Student: The target is a CBS domain-containing protein from Nitrososphaera.

Target sequence: MDKESALTTVESIMTRPPLDTAGPSKSIQDIAIQMKEKGRGGIIIVDDDAKPIGIITERDIVRKVLAEYKDPKNVRASDVMSQPLVTVGPEVHVSEASLIMAKYNIRRLPIVVDNRLTGIVTLKDLGKKMYEKSRREDPELMYMSQFPLLAQ

Starting binder: SKLKELFKLVIEFAKNPNKETFDKIMDAFDELKEEYKDYEDELKEHKEVAQKKAKKFLDDDDDDDDDDIDKLMQVVIATANLILYLMEKLKQQ

Predicted structure:
């Protein structure tokens, strides 16, 4: 039963719990270890109520901690994280999510219901969906499969 | 179709960013806005975001870093997903 034509929403492609998150008091050293162990380039910072309040990327660590000669053991997530955090609801279409990522220059988009983090969609997820959909729609669009940046 | 033409231009731009291809993409957005008036607002917003991000990428003459590649990828993915969305909506007539 694949009636779904439907317009594809972020809910249909998002990464679901358990999500790679951290609290605002966690040290940058521990966040870097978490990134390495989970193979993730970004970590969403959530408060005690699971509300997303910020994001830290590997780029943030390099630029805001290491390049500033700070000791990662002595720097907290809340000192480095990007704010305000851009989020969307699960009903948002992938086209709009893609535009939001471009508009705000972000690679990770938290999905929120009632102020609680419910999922995460990445730029890579949107690229994979674009590739899958283009293959089905038209052979000429298959050219995207050769786009090297989608292979990250 | 015009949607397919824009898609091909976006792929060409991703492979070899240059002002000539960028200008063709901007013209294609304008043509699509005239042809698909029901989607004029979406096309306008996507054009504006693409124009702002790609212009900074093309005008910077000395910074060649990963941020520029990310900005390029954001524009490419957003434009391609818009095209696929429009193709799907037009089939639902």
């Amino acid at each position: 039963m694949d009636k779904e034509s439907a317009l594809t929403t972020v809910e249909s492609i998002m990464t679901r719990p358990p999500l790679d998150t951290a609290g605002p008091s966690k040290s940058i050293q521990d966040i870097a270890i978490q990134m390495k162990e989970k193979g993730r380039g970004g970590i969403i910072i959530v408060d005690d109520d699971a509300k997303p309040i910020g994001i830290i990327t590997e780029r943030d660590i390099v630029r805001k901690v290491l390049a500033e000669y700070k000791d990662p053991k002595n720097v907290r997530a809340s000192d480095v994280m990007s704010q305000p955090l851009v989020t969307v609801g699960p009903e948002v279409h992938v086209s709009e999510a893609s535009l939001i990522m471009a508009k705000y220059n972000i690679r990770r988009l938290p999905i929120v219901v009632d102020n609680r983090l419910t999922g995460i969609v990445t730029l890579k997820d949107l690229g994979k969906k674009m590739y899958e959909k283009s293959r089905r729609e038209d052979p000429e669009l298959m050219y995207m499969s050769q786009f090297p940046l989608l292979a990250q | 179709s015009k949607l397919k033409e824009l898609f091909k231009l976006v792929i060409e731009f991703a492979k070899n960013p240059n002002k000539e291809t960028f200008d063709k993409i901007m013209d294609a957005f304008d043509e699509l806005k005239e042809e698909y008036k029901d989607y004029e607002d979406e096309l306008k917003e996507h054009k504006e975001v693409a124009q702002k991000k790609a212009k900074k990428f093309l005008d910077d003459d000395d910074d060649d870093d990963d941020d520029d590649i990310d900005k390029l990828m954001q524009v490419v993915i957003a434009t391609a997903n818009l095209i696929l969305y429009l193709m799907e909506k037009l089939k639902q007539q």

Tutor: All structures and binding effects here are computed predictions, not experimental measurements.

Student: The first mutant carries F7M, N81Q and L84S. In the starting binder, our reference, Phe7 touches target Leu141 and Met144, Asn81 meets Ser95 and hydrogen-bonds to Ser98, and Leu84 rests on Met130, Lys133 and Ser134. What happens?

Tutor: Predicted binding is much weaker, and no reliable pose emerges. Serine probably leaves a hydrophobic patch uncovered, though any of the substitutions could contribute.

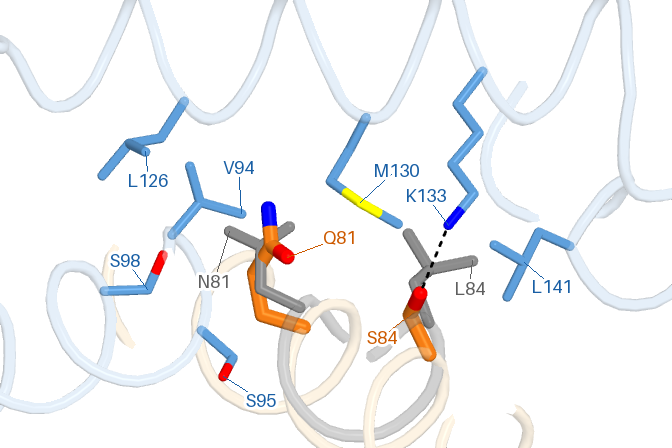
N81Q and L84S near target Ser95, Ser98 and Met130, with old side chains gray, new ones orange and target residues blue. These views use one predicted model apiece and draw its polar contacts as dashes; the text goes by what most predictions agree on, which may be fewer bonds.

Student: What about A14D and Y85F? Ala14 touches the target's Phe147, and Tyr85 its His93 and Ser95.

Tutor: Predicted affinity is about the same, so the reference stays. Asp14 adds target Leu149, and Phe85 keeps both partners, suggesting the hydroxyl is dispensable. Binder Lys4 and Lys8 lose their salt bridges, perhaps offset by new packing nearby.

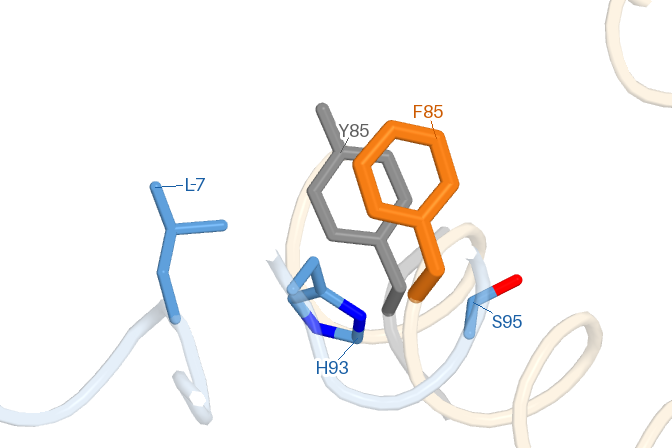
Y85F beside target His93 and Ser95.

Student: And I77L with M87L? On helix 4, Ile77 sits against target Leu123, Leu126 and Gly127, and Met87 against Leu141.

Tutor: Predicted affinity is lower. Leu77 trades target Leu126 and Gly127 for Met130 and Phe147, while Leu87 has no lasting contact. Hydrophobicity is preserved, so shape may be the problem.

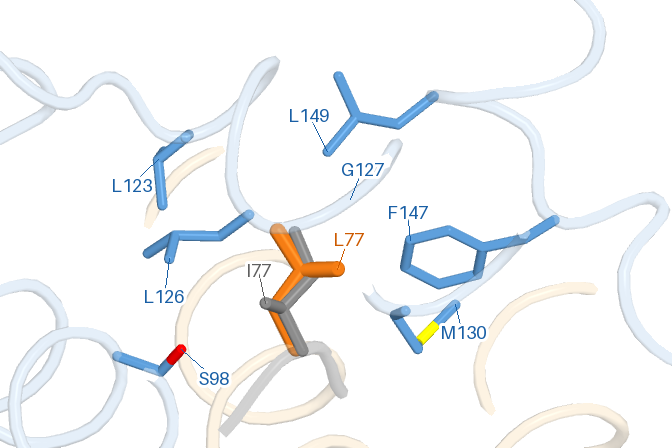
I77L among target Leu123, Leu126, Gly127, Met130 and Phe147.

Student: Next come Q74H and K91R. Gln74 hydrogen-bonds to target Asn105 and the backbone of Met101 and Ile106, also touching Ala102 and Leu123. Lys91 pairs with target Glu137.

Tutor: Predicted binding is stronger, and this becomes the reference. His74 lies against target Met101, Ala102 and Leu123, without those hydrogen bonds in this model, and Arg91 keeps the salt bridge. A rigid ring may suit the partly hydrophobic site, but arginine could also be responsible.

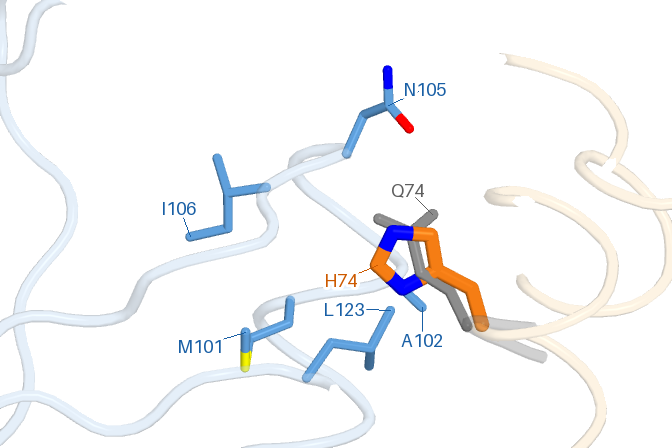
Q74H with target Met101, Ala102, Asn105, Ile106 and Leu123.

Student: How do K53L and I69E fare? Lys53, on helix 3, hydrogen-bonds to target Asn105 and the Ala102 backbone. Ile69 has no consistent partner in this reference.

Tutor: They give higher predicted affinity, and both are carried forward. Leu53 rests on target Ala102, plausibly a good nonpolar match. Binder Glu69 and Leu72 reach target Leu149, and binder His74 now hydrogen-bonds to Asn105.

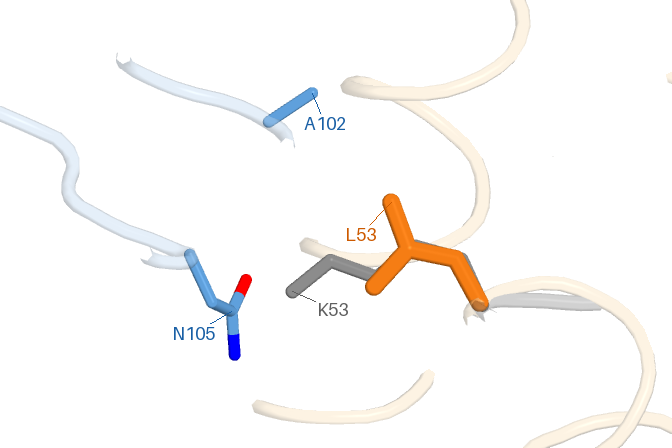
K53L beside target Ala102 and Asn105.

Student: Suppose we make E69I and I77F. Glu69 touches target Leu149, and Ile77 meets Leu123, Leu126, Gly127 and Leu150.

Tutor: The prediction is weaker binding. Phe77 loses target Leu126 and Leu150 while reaching Met130 and Phe147, much as leucine did, so the ring may fit poorly. Binder positions 69, 72 and 73 also lose target Leu149, which clouds the cause.

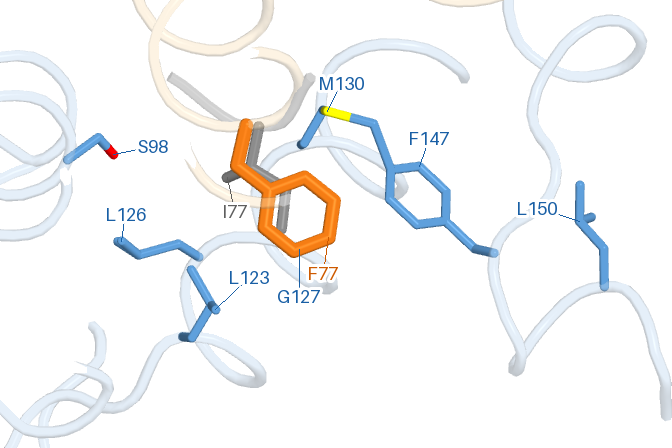
I77F among target Leu123, Gly127, Met130, Phe147 and Leu150.

Student: What of F7L and Q92E? Phe7 contacts target Leu141, and Gln92 only grazes target Glu4.

Tutor: Predicted affinity hardly moves, and neither is kept. Leu7 still meets target Leu141, so an aromatic ring seems unnecessary. Glu92 just brushes target Ala6.

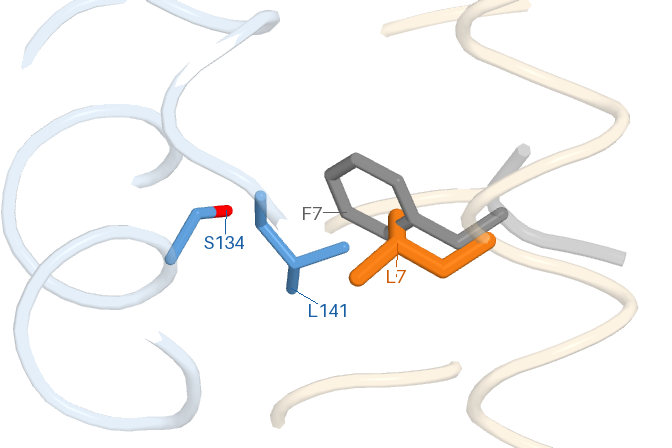
F7L near target Ser134 and Leu141.

Student: And K15E with Y85R? Lys15 has no regular partner, while Tyr85 lies on target His93 and Ser95.

Tutor: Again predicted binding is essentially unchanged, although the pose shifts. The reference stands. Glu15 stays free and Arg85 keeps tyrosine's partners, so position 85 appears tolerant.

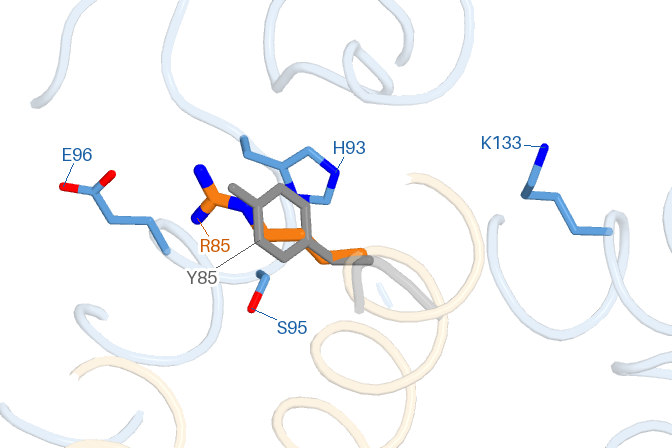
Y85R near target His93, Ser95 and Glu96.

Student: Now take K4N, E45F and H74K. Lys4 pairs with target Asp138 and Glu140, and Glu45 touches Leu99. His74 nestles among target Met101, Ala102 and Leu123, hydrogen-bonding to Asn105 and the Ile106 backbone.

Tutor: Predicted affinity is far lower, with no trustworthy pose. Lys74 may bury a charge near target Arg107, although the other substitutions could matter too.

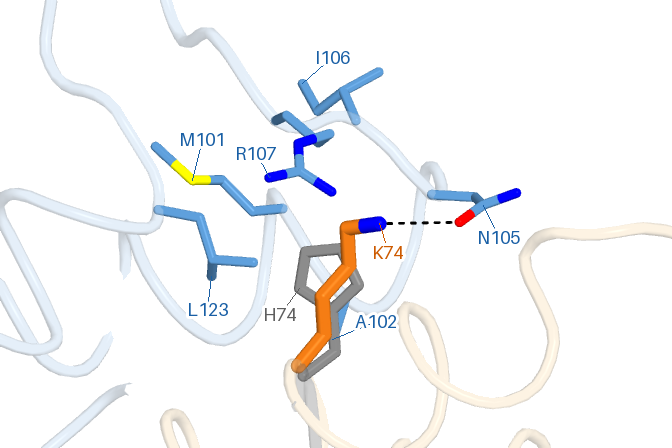
H74K with target Met101, Asn105, Ile106 and Arg107.

Student: What about E45A, L84H and E88K? Glu45 meets target Leu99, Leu84 covers Met130, Lys133, Ser134 and Glu137, and Glu88 forms a salt bridge with Lys133.

Tutor: Binding is predicted to be much weaker. Ala45 scarcely reaches target Leu99, His84 exchanges Ser134 and Glu137 for Leu141, and Lys88 pairs with Asp138 instead. That new bridge apparently cannot make up for the disrupted packing and charge pairing.

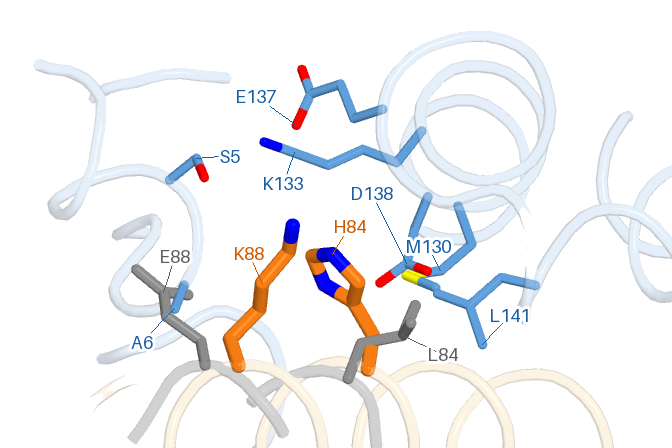
L84H and E88K near target Met130, Lys133 and Asp138.

Student: Then H46Y and A78E? His46 touches target Leu99, and Ala78 sits against Ser98.

Tutor: Predicted affinity is much lower, and the binder cannot be placed reliably. Both side chains grow, so crowding is plausible, especially with a charge replacing a closely packed methyl group.

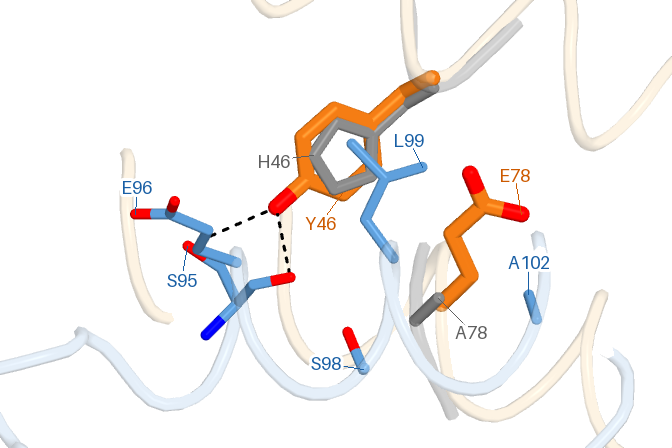
A78E and H46Y near target Ser98 and Leu99.

Student: Consider E12Q and E88L. Glu12 makes no persistent contact, and Glu88 pairs with target Lys133.

Tutor: This mutant has far weaker predicted binding. Neither new residue holds on to the target. Since position 12 had no partner anyway, the lost bridge at 88 is the likelier cause.

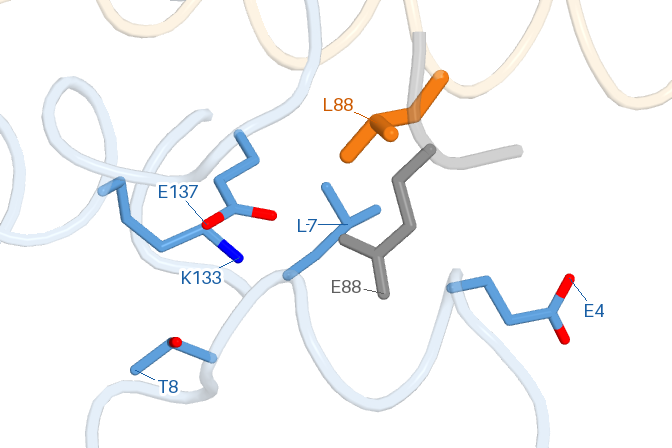
E88L near target Lys133 and Glu137.

Student: What if H46Y and E88K come together, replacing the residues that meet target Leu99 and Lys133?

Tutor: Predicted affinity is far lower, without a dependable pose. Lys88 could repel target Lys133, but Tyr46 also appeared in an earlier poor mutant, so both are suspect.

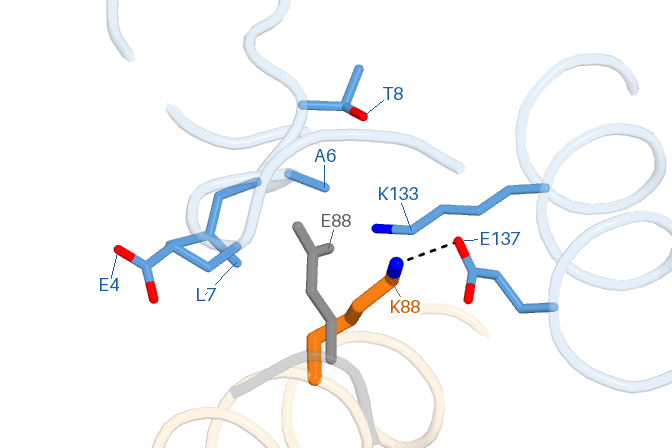
E88K near target Lys133 and Glu137.

Student: And M87K with E88R? Met87 now lies on target Glu137, while Glu88 has its bridge to Lys133.

Tutor: Predicted binding is weaker. Lys87 pairs with target Asp138 and Glu140, and Arg88 turns to Thr8. Those new bridges may soften the loss of the one to Lys133.

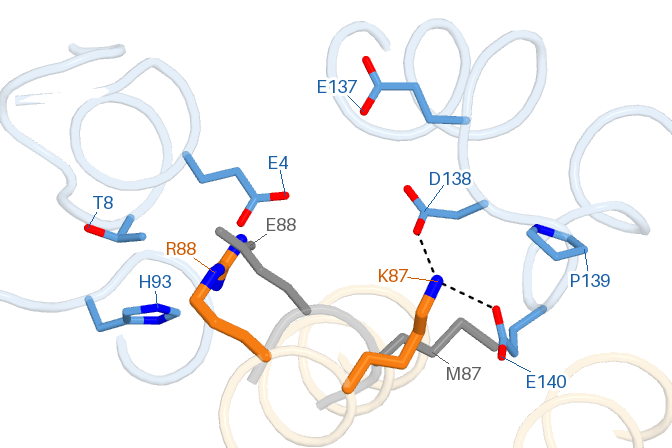
E88R and M87K near target Thr8, Glu137, Asp138 and Glu140.

Student: How about F7Y, I11D and L82Q? On helix 1, Phe7 touches target Leu141 and Ile11 touches Met144. Leu82 only skims target Ser95.

Tutor: The result is much lower predicted affinity and no credible pose. All three add polarity, and aspartate against the target's hydrophobic Met144 looks especially costly.

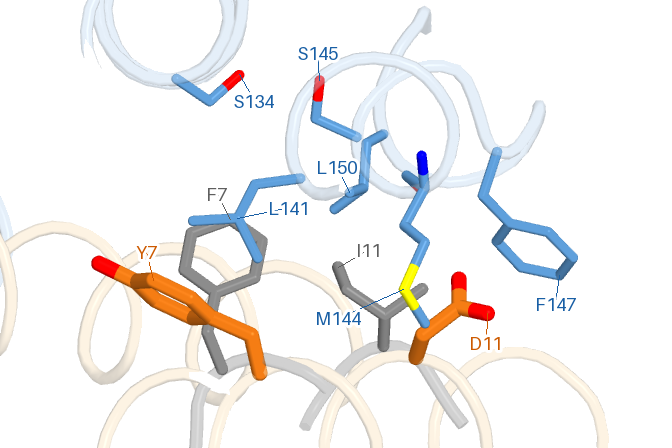
F7Y and I11D, laid onto the reference pose, near target Leu141, Met144 and Phe147.

Student: Next are D70T, M73Q and N81L. Asp70 pairs with target Arg107, and Met73 touches Leu123 and Leu149. Asn81 meets target Ser95 and Met130, hydrogen-bonding to Ser98 and the Leu126 backbone.

Tutor: Predicted affinity is higher, making this the new reference. Thr70 and Gln73 both hydrogen-bond to target Arg107, while Leu81 fits among Val94, Ser95, Leu126 and Met130. That largely hydrophobic pocket probably suits leucine better than an amide, though the three effects cannot be separated.

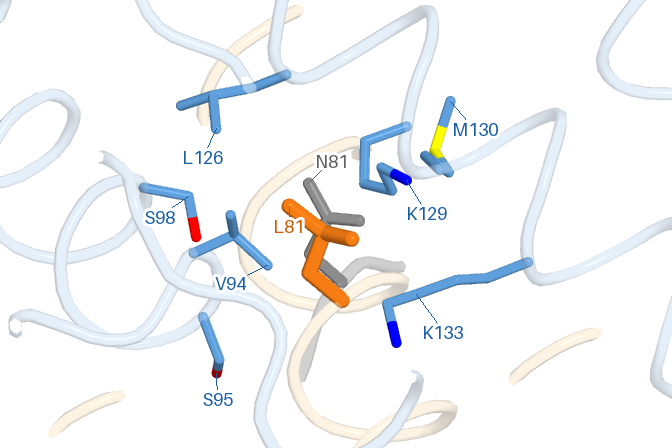
N81L among target Val94, Ser95, Leu126 and Met130.

Student: What do I77V and A78H do? Ile77 now contacts target Leu123, Leu126, Gly127, Met130 and Leu149, and Ala78 still faces Ser98.

Tutor: Predicted binding is much weaker. The pose shifts, and Val77 loses target Met130 and Leu149. His78 hydrogen-bonds to target Ser98 and touches Leu99, but its bulk may displace the helix.

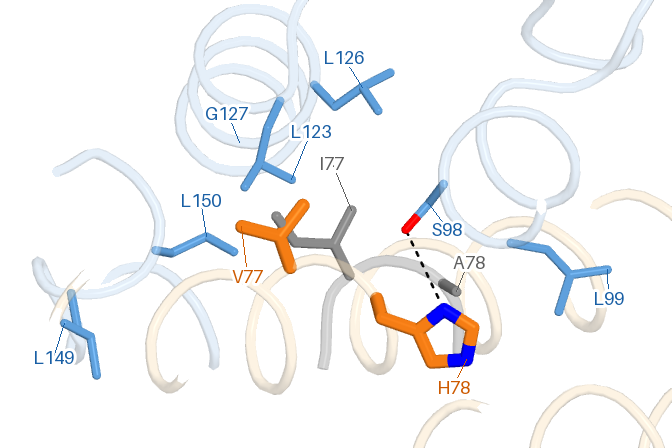
I77V and A78H near target Ser98, Leu99, Leu123 and Leu126.

Student: And D66M with L84A? Asp66 forms a salt bridge with target Arg59, and Leu84 covers Met130, Lys133, Ser134 and Glu137.

Tutor: Predicted affinity is far lower. Met66 hardly reaches target Arg59, and Ala84 retains only Lys133. Both losses may count, and the result echoes the mutants with serine or histidine at 84.

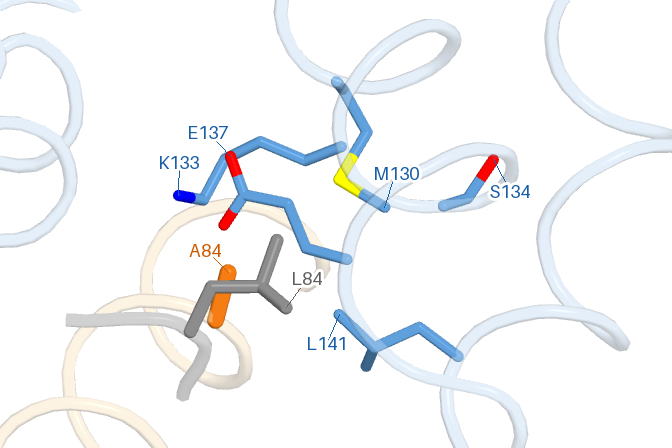
L84A near target Met130, Lys133, Ser134 and Glu137.

Student: Which design comes out best overall?

Tutor: The one carrying K53L, I69E, D70T, M73Q, Q74H, N81L and K91R. Its modelled interface is confident, and its predicted binding is much stronger than the starting binder's.

Final binder: SKLKELFKLVIEFAKNPNKETFDKIMDAFDELKEEYKDYEDELKEHKEVAQKLAKKFLDDDDDDDDDDETKLQHVVIATALLILYLMEKLRQQ

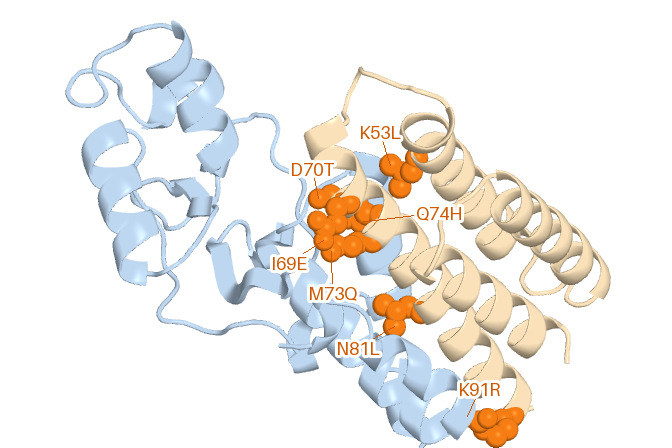
The final complex, with the target pale blue, the binder pale orange and side chains that differ from the start as orange spheres.

Student: So what does this target want from a binder?

Tutor: Substitutions came in groups, so individual preferences are inferences. The predictions favor a closely fitted hydrophobic face on binder helix 4: isoleucine at 77 and leucine at 81 and 84, covering target Val94, Leu123, Leu126 and Met130. Beside them belong a small alanine at 78, against target Ser98, and histidine at 74, by Met101. Binder Val49 and Leu53 cover target Ala102, while nonpolar residues at 7 and 11 meet Leu141 and Met144.

Around that core, they favor complementary polar groups: binder Asp66 and Asp67 for target Arg59, Thr70 and Gln73 for Arg107, and Arg91 for Glu137. Glutamate is worth keeping at binder position 88, since every mutant replacing it fares worse, although its bridge to target Lys133 is not seen in the final model. Binder positions 85 and 92 appear more forgiving.

The predictions argue against reshaping binder Ile77, enlarging Ala78 or His46, shrinking Leu84 or making it polar, and placing charges at 11 or 74.